# A minibinder on the surface of a cupin

The target is a cupin from Streptomycetaceae. The surface the binder covers combines strands, loops and a short helical turn, with hydrophobic side chains lying among histidines, arginines and glutamates. Everything said here about structures and binding comes from computation, not measurement.

Target sequence: MTTTPIEAVDLFSSALHIHPDGDVRATGRRMTGGDAGAWQIATFHVESDAEVHADHWEMHPEAEEAVCCLAGGVRLFLRPVEPSEAGEPGEAESMVRLTAGTAAIVPRGRWHRLELDAPSDLMSITLRTGTRLEPRTEAG

Starting binder, 71 residues: SLKKQALIILDYVSKNEKASQGVVDAFESLIAEGGKEEIAKLPKKDIKKLIEFFKKNGLDDLAEIVEKLLQ

Structure prediction before any mutation:
């Protein structure tokens, strides 16, 4: 990098991977085989709820996630958490609406999903290691 | 459970033509955690559905991983 010209990266065709040693690499949108410690910045354009798998909850166990709206609008939902026996209160399902220039910070391990208000450009920043999906039920 | 995630991913690819970032992340996480064994236990028709889904979505390297499980 020290003598290499800087070139633009198309964020809609490449993800940025931020490595613990400070390197930033542009690669495909995936974790791509074992660089588990790198934060991924993924940018995508979505036209419909199906394109954000709105009928599934998603969870990232290794880090918080910043879900950023760059254009359009989305609603981010956090799945309810049941109250604990030790008296800790549960959490109801909550929603935050994002418009251009805003972001939501999803707590580590929290199940979440999206629905679109409009065609949107979104940016997701997280550690994707251990990601899980679960189908959403209409009762939940 | 790795088996549960494999079945969730299979159900997703059976109902959807396009890959989302979330399903790709879930699949790569499954593979990283040793889930190839759970995928290999699926009926051949289901394994072929995964291969076709990844190819249709331009995810040829993921398709190749699954193809090797048929051998």
């Amino acid at each position: 990098m020290t003598t290499t010209p800087i070139e633009a990266v198309d964020l809609f065709s490449s993800a940025l991977h931020i490595h613990p040693d400070g390197d930033v690499r542009a690669t495909g949108r995936r974790m791509t085989g074992g660089d588990a410690g790198a934060w991924q910045i993924a940018t995508f354009h979505v036209e419909s709820d199906a394109e954000v798998h709105a009928d599934h909850w998603e969870m990232h166990p290794e880090a918080e996630e910043a879900v950023c709206c760059l254009a359009g609008g989305v609603r981010l939902f956090l799945r309810p958490v049941e109250p604990s026996e030790a008296g800790e209160p549960g959490e109801a399902e909550s929603m935050v609406r994002l418009t251009a220039g805003t972001a939501a910070i999803v707590p580590r391990g929290r199940w979440h999903r999206l629905e679109l208000d409009a065609p949107s450009d979104l940016m997701s920043i997280t550690l994707r290691t251990g990601t899980r999906l679960e189908p959403r039920t209409e009762a939940g | 459970s790795l088996k549960k995630q494999a079945l969730i991913i299979l159900d997703y690819v059976s109902k959807n033509e396009k890959a989302s970032q979330g399903v790709v992340d879930a699949f790569e996480s499954l593979i990283a955690e040793g889930g190839k064994e759970e995928i290999a236990k699926l009926p051949k028709k289901d394994i072929k559905k995964l291969i076709e889904f990844f190819k249709k979505n331009g995810l040829d390297d993921l398709a190749e991983i699954v193809e090797k499980l048929l051998q």

Each mutant is made from the baseline, the best design so far, and compared with it. Edits carry forward only when a mutant becomes the baseline.

## The edges of the interface

Problem: Is the K18G, V24R mutant going to bind the target worse?

Solution: Yes, it is predicted to. Binder Lys18 forms a salt bridge with target Glu51, which glycine cannot do, and binder Val24 grazes target Arg30, which might repel an arginine. The mutant cannot be placed reliably, so both explanations are tentative.

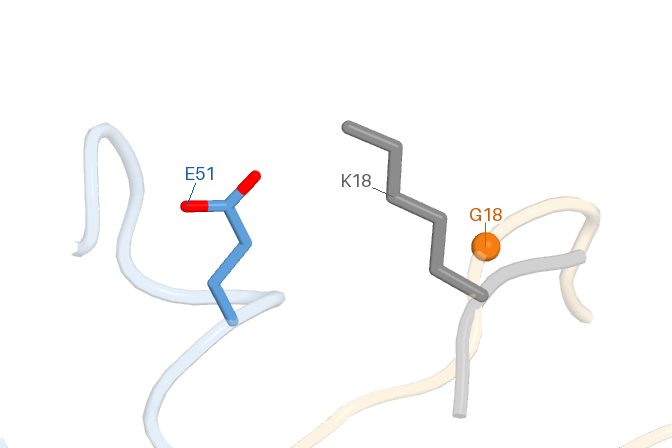
K18G beside target Glu51, with the old side chain gray, the new orange and target residues blue. In every panel, a dashed line is a polar contact in that particular model; some don't hold up in repeat predictions, and the text doesn't count them.

Problem: What consequence do A19L and E28Y have for binding?

Solution: Predicted binding hardly changes. Binder Leu19 gains contact with target Met31, while position 28 trades the target's Arg30 and Met31 for Arg29, Thr32 and Gly33. Gains and losses may cancel.

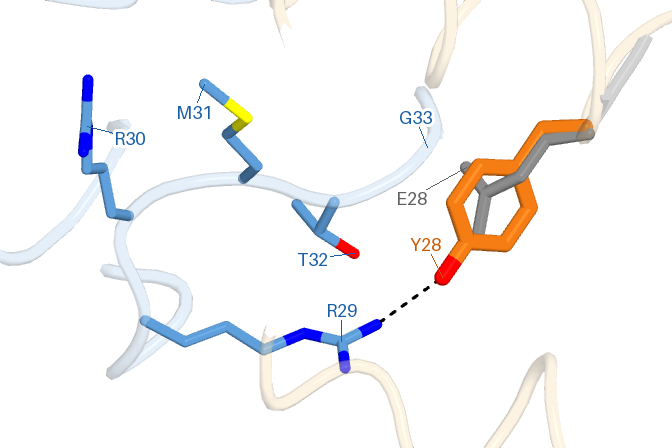
E28Y beside the target loop from Arg29 to Gly33.

Problem: Imagine the baseline with only Y12L and E33S added. How would its affinity compare?

Solution: Predicted affinity is comparable. Binder position 12 leaves target His53 and His56, and position 33 loses its salt bridge to target Arg132. The binder also sits differently, so these contacts alone do not explain the tie.

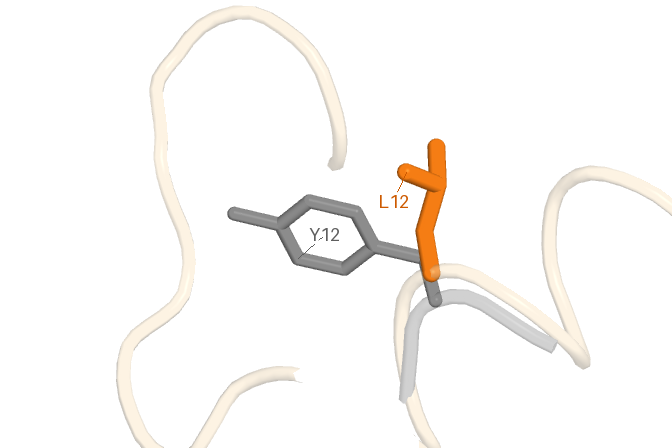
Y12L, with the old binder laid onto the new pose.

## Along the binder's second helix

Problem: Will the S29D mutant bind worse?

Solution: Yes, far worse in the prediction, with no dependable placement. Binder Ser29 hydrogen-bonds to the target backbone at Arg128, Gly130 and Thr131. This loop probably accommodates a small hydroxyl better than a charged carboxylate.

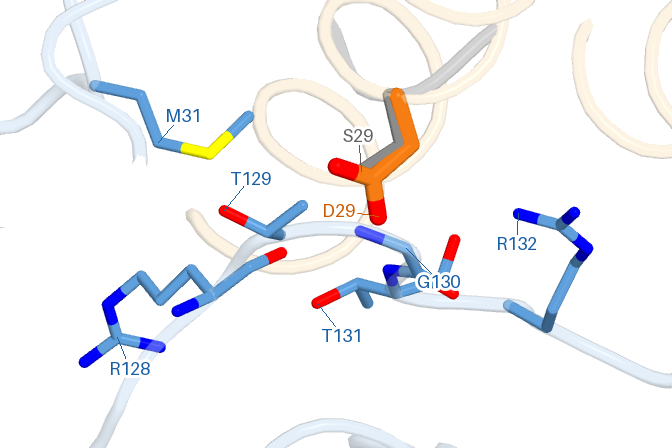
S29D laid onto the earlier pose, beside target Met31 and Arg128 to Arg132.

Problem: What do I8M and Q21Y do to binding?

Solution: Computed binding stays about the same. Binder Met8 keeps target Leu133 but loses Pro135, while position 21 moves from target Arg29 to Phe44 and Val46, perhaps compensating.

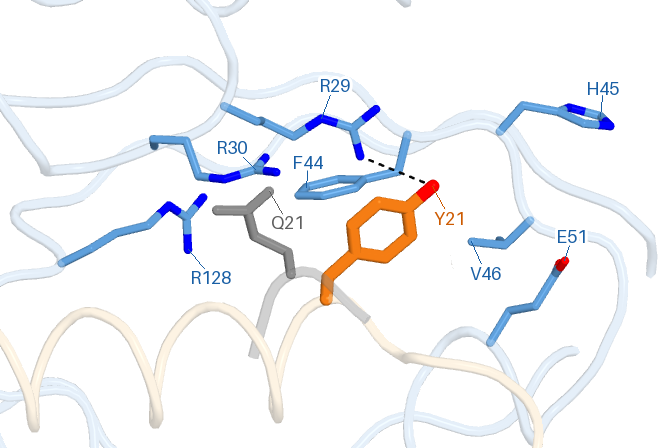
Q21Y among target Arg29, Phe44 and Val46.

Problem: Suppose the only edit is D25E. How does affinity compare?

Solution: It is predicted to be lower. Either acid pairs with target Arg128 while lying near the like charge of Glu58. The longer one may nudge the binder, whose Tyr12 leaves target His53 and whose Glu28 loses its hydrogen bond to the target's Met31 backbone.

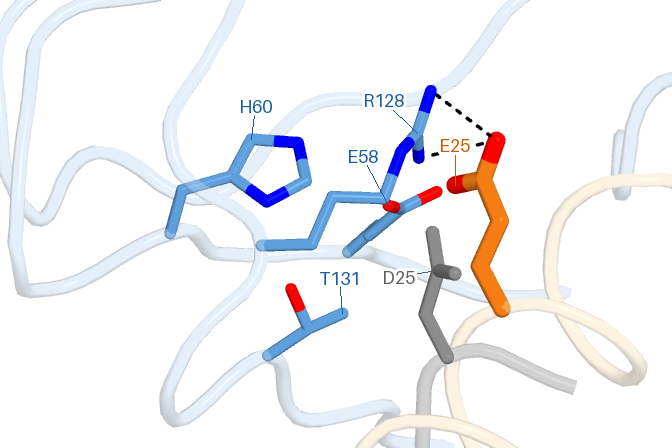
D25E near target Glu58, His60, Arg128 and Thr131.

Problem: Is the Q21I, A32L mutant going to bind worse?

Solution: No, it is predicted to bind better and becomes the baseline. Binder position 21 leaves target Arg29 to rest against Phe44 and His53, adding a backbone hydrogen bond with Glu51. Binder Leu32 reaches target Met31, where alanine had no lasting contact. Either edit could be responsible.

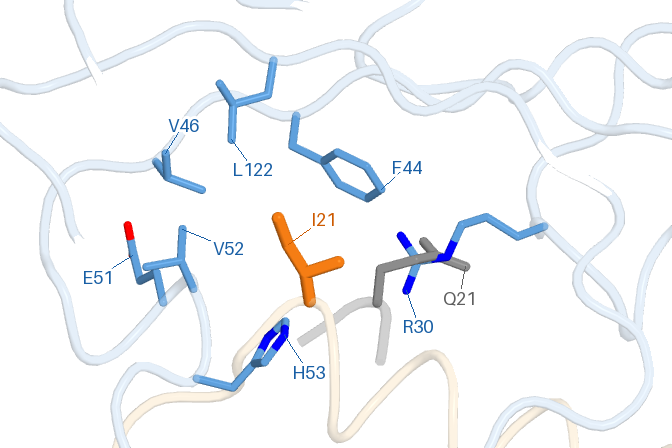
Q21I among target Phe44, Glu51 and His53.

Problem: What consequence do D25W and L50F have?

Solution: Predicted binding strengthens, and this mutant becomes the baseline. Binder Trp25 gives up a salt bridge but lies against target Met31, His60, Arg128 and Thr131, and removes an acid from beside Glu58. Broad packing and less repulsion plausibly help. Binder position 50 makes no consistent target contact before or after, though an indirect contribution remains possible.

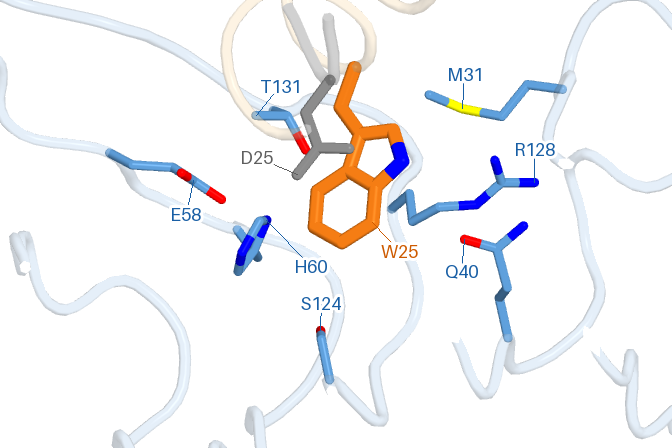
D25W among target Met31, Glu58, His60, Arg128 and Thr131.

## The target's Leu133 strand and nearby loops

Problem: Picture the baseline with I8F and E33D. How would its affinity compare?

Solution: Predicted affinity is far lower. Binder Phe8 keeps target Leu133 and Pro135 and adds His56 and Glu134, but the shorter acid at binder position 33 loses target Arg132. Binder Tyr12 also leaves target His53, and binder Ser20 loses its hydrogen bond there. The larger ring may displace its neighbors, though neither edit is isolated.

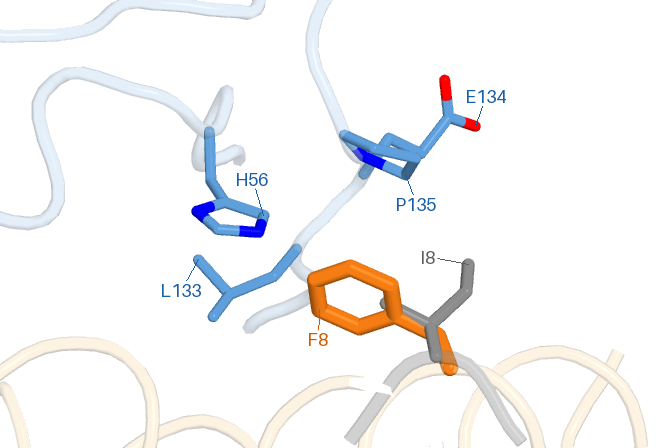
I8F against target His56, Leu133, Glu134 and Pro135.

Problem: Will the W25D, L32A mutant bind worse?

Solution: Yes, according to the prediction. Binder Asp25 recovers the salt bridge with target Arg128, but sits near Glu58 again and lacks the ring's broad packing. Binder Ala32 cannot reach target Met31 and Thr32. Phe50 stays in the binder, so at least one of the two large side chains appears to matter.

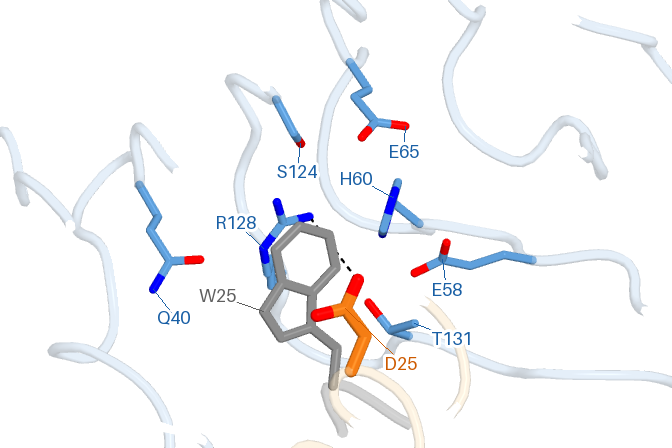
W25D near target Glu58, His60, Arg128 and Thr131.

Problem: How do K4E and L32E affect binding?

Solution: Modelled binding weakens. Binder position 4 loses a glancing contact with target Glu134, now a like charge. Binder Glu32 only brushes the target's Met31 loop, where leucine sat snugly, suggesting that this patch prefers a nonpolar partner.

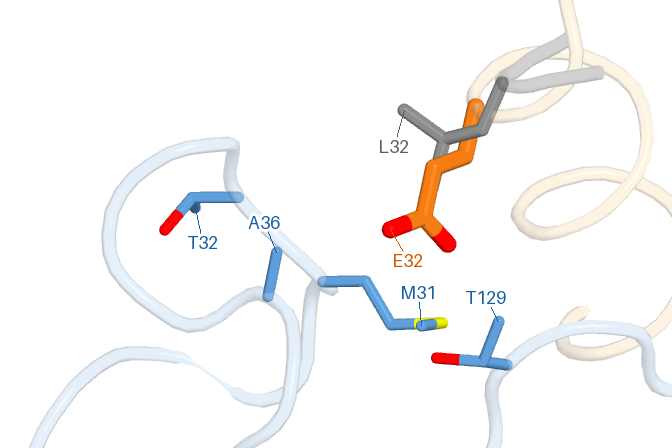
L32E beside target Met31, Thr32, Ala36 and Thr129.

Problem: Imagine pairing K4E with I8A instead. Where would affinity stand?

Solution: Far below the baseline, as computed. Binder position 4 again leaves target Glu134, and binder Ala8 touches target Pro135 but no longer Leu133. Lost hydrophobic cover on this strand is a likely cost, though the edits act together.

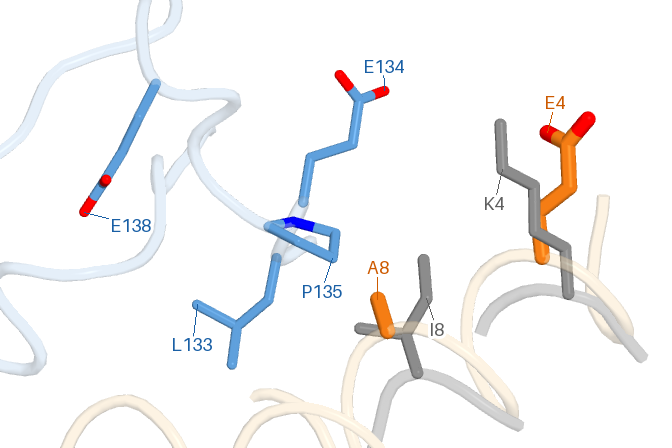
I8A and K4E beside target Leu133, Glu134, Pro135 and Glu138.

Problem: Is the S29D mutant of the present baseline going to bind worse?

Solution: Yes, it is again predicted to be far worse. Binder Asp29 keeps the hydrogen bond to the target's Gly130 backbone but loses those to Arg128 and Thr131. The same result in two backgrounds points to a specific fit for serine.

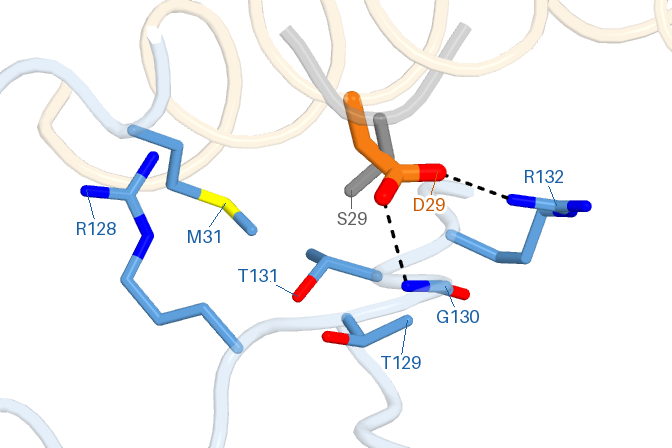
S29D beside target Met31 and Arg128 to Arg132.

## Around the target's Phe44 and Glu58

Problem: What consequence does I21Q have for binding?

Solution: Predicted binding becomes stronger, making this the baseline. Both side chains lie against target Phe44, so local contacts do not explain the gain. Elsewhere, binder Lys4 pairs with target Glu134, binder Leu32 reaches target Ala36, and binder Trp25 exchanges target Met31 and His60 for Ala42. An edit that arrives in a successful pair need not be worth keeping.

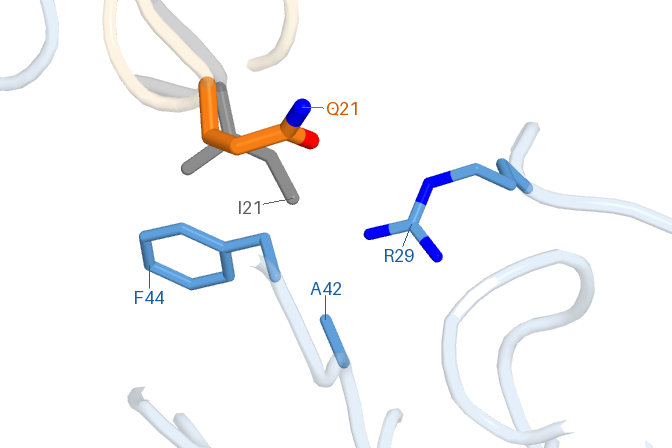
I21Q near target Arg29, Ala42 and Phe44.

Problem: Suppose the baseline carries G22N and W25T. How would its affinity compare?

Solution: It is expected to be far lower. Binder Thr25 merely grazes target Met31, whereas tryptophan covered Ala42, Phe44, Arg128 and Thr131. Binder Asn22 loses even glycine's faint contacts. The missing ring is a plausible cause, though not an isolated one.

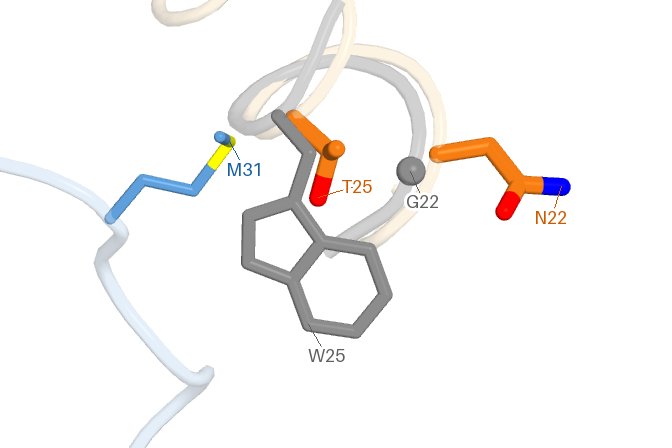
W25T and G22N near target Met31, with the old binder laid onto the new pose.

Problem: Will the G22S, L32E mutant bind worse?

Solution: Yes, in the prediction. Binder Ser22 hydrogen-bonds to target His53 and Glu58, which glycine scarcely touched, but binder Ser20 loses its own bond to that histidine. Binder Glu32 gives up leucine's packing with target Met31, Thr32 and Ala36. The losses seem to outweigh the new bonds.

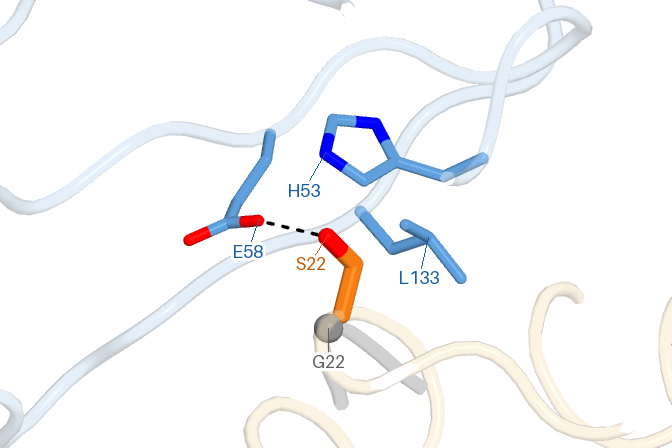
G22S beside target His53, Glu58 and Leu133.

Problem: What do Q21Y and W25R do to binding?

Solution: Predicted binding becomes far weaker. Binder Tyr21 extends beyond target Phe44 to Val46, Val52, His53 and Leu114. Binder Arg25 forms salt bridges with target Glu58 and Glu65, but leaves Ala42 and Phe44 and sits near the positive Arg128. Since tyrosine was tolerated in an earlier pair, replacing the ring with a charge is the likelier cost.

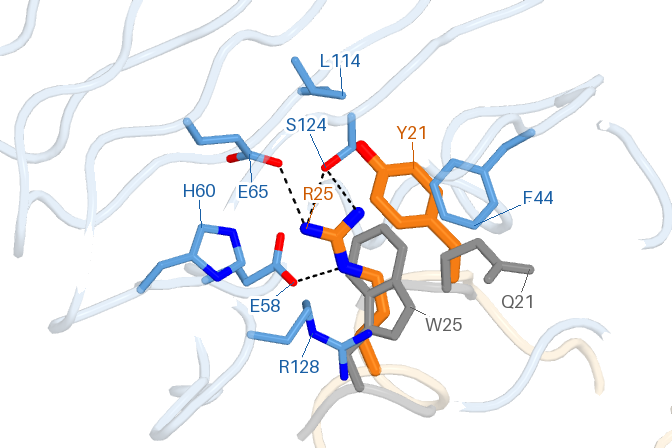
W25R and Q21Y among target Phe44, Glu58, Glu65, Leu114 and Arg128.

## The whole interface

The best design is the baseline reached with I21Q. It differs from the start by D25W, A32L and L50F, and is predicted to bind far better.

Final sequence: SLKKQALIILDYVSKNEKASQGVVWAFESLILEGGKEEIAKLPKKDIKKFIEFFKKNGLDDLAEIVEKLLQ

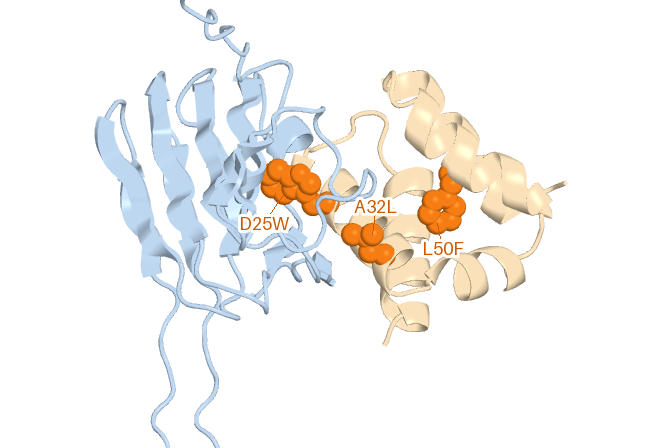
The final complex, target pale blue and binder pale orange, with the D25W, A32L and L50F side chains as orange spheres.

The predictions favor a second binder helix with a large aromatic at 25 for the target's Ala42, Phe44, Arg128 and Thr131, a small serine at 29 for the backbone of the target's Gly130 loop, and a nonpolar leucine at 32 for the target's Met31 patch. In that setting, glutamine at 21 is preferred to isoleucine.

On the first helix, they favor keeping the medium-sized hydrophobic Ile8 over target Leu133 and Pro135. Binder Tyr12 and Ser20 meet target His53, and salt bridges join binder Lys4, Lys18, Glu33 and Asp61 to target Glu134, Glu51, Arg132 and Arg30 respectively, though none of these positions is tested alone.

The clearest thing to avoid is aspartate at binder position 29. The predictions also disfavor charged or small residues at 25, glutamate at 4 or 32, and alanine or phenylalanine at 8, although most of that evidence comes from paired edits.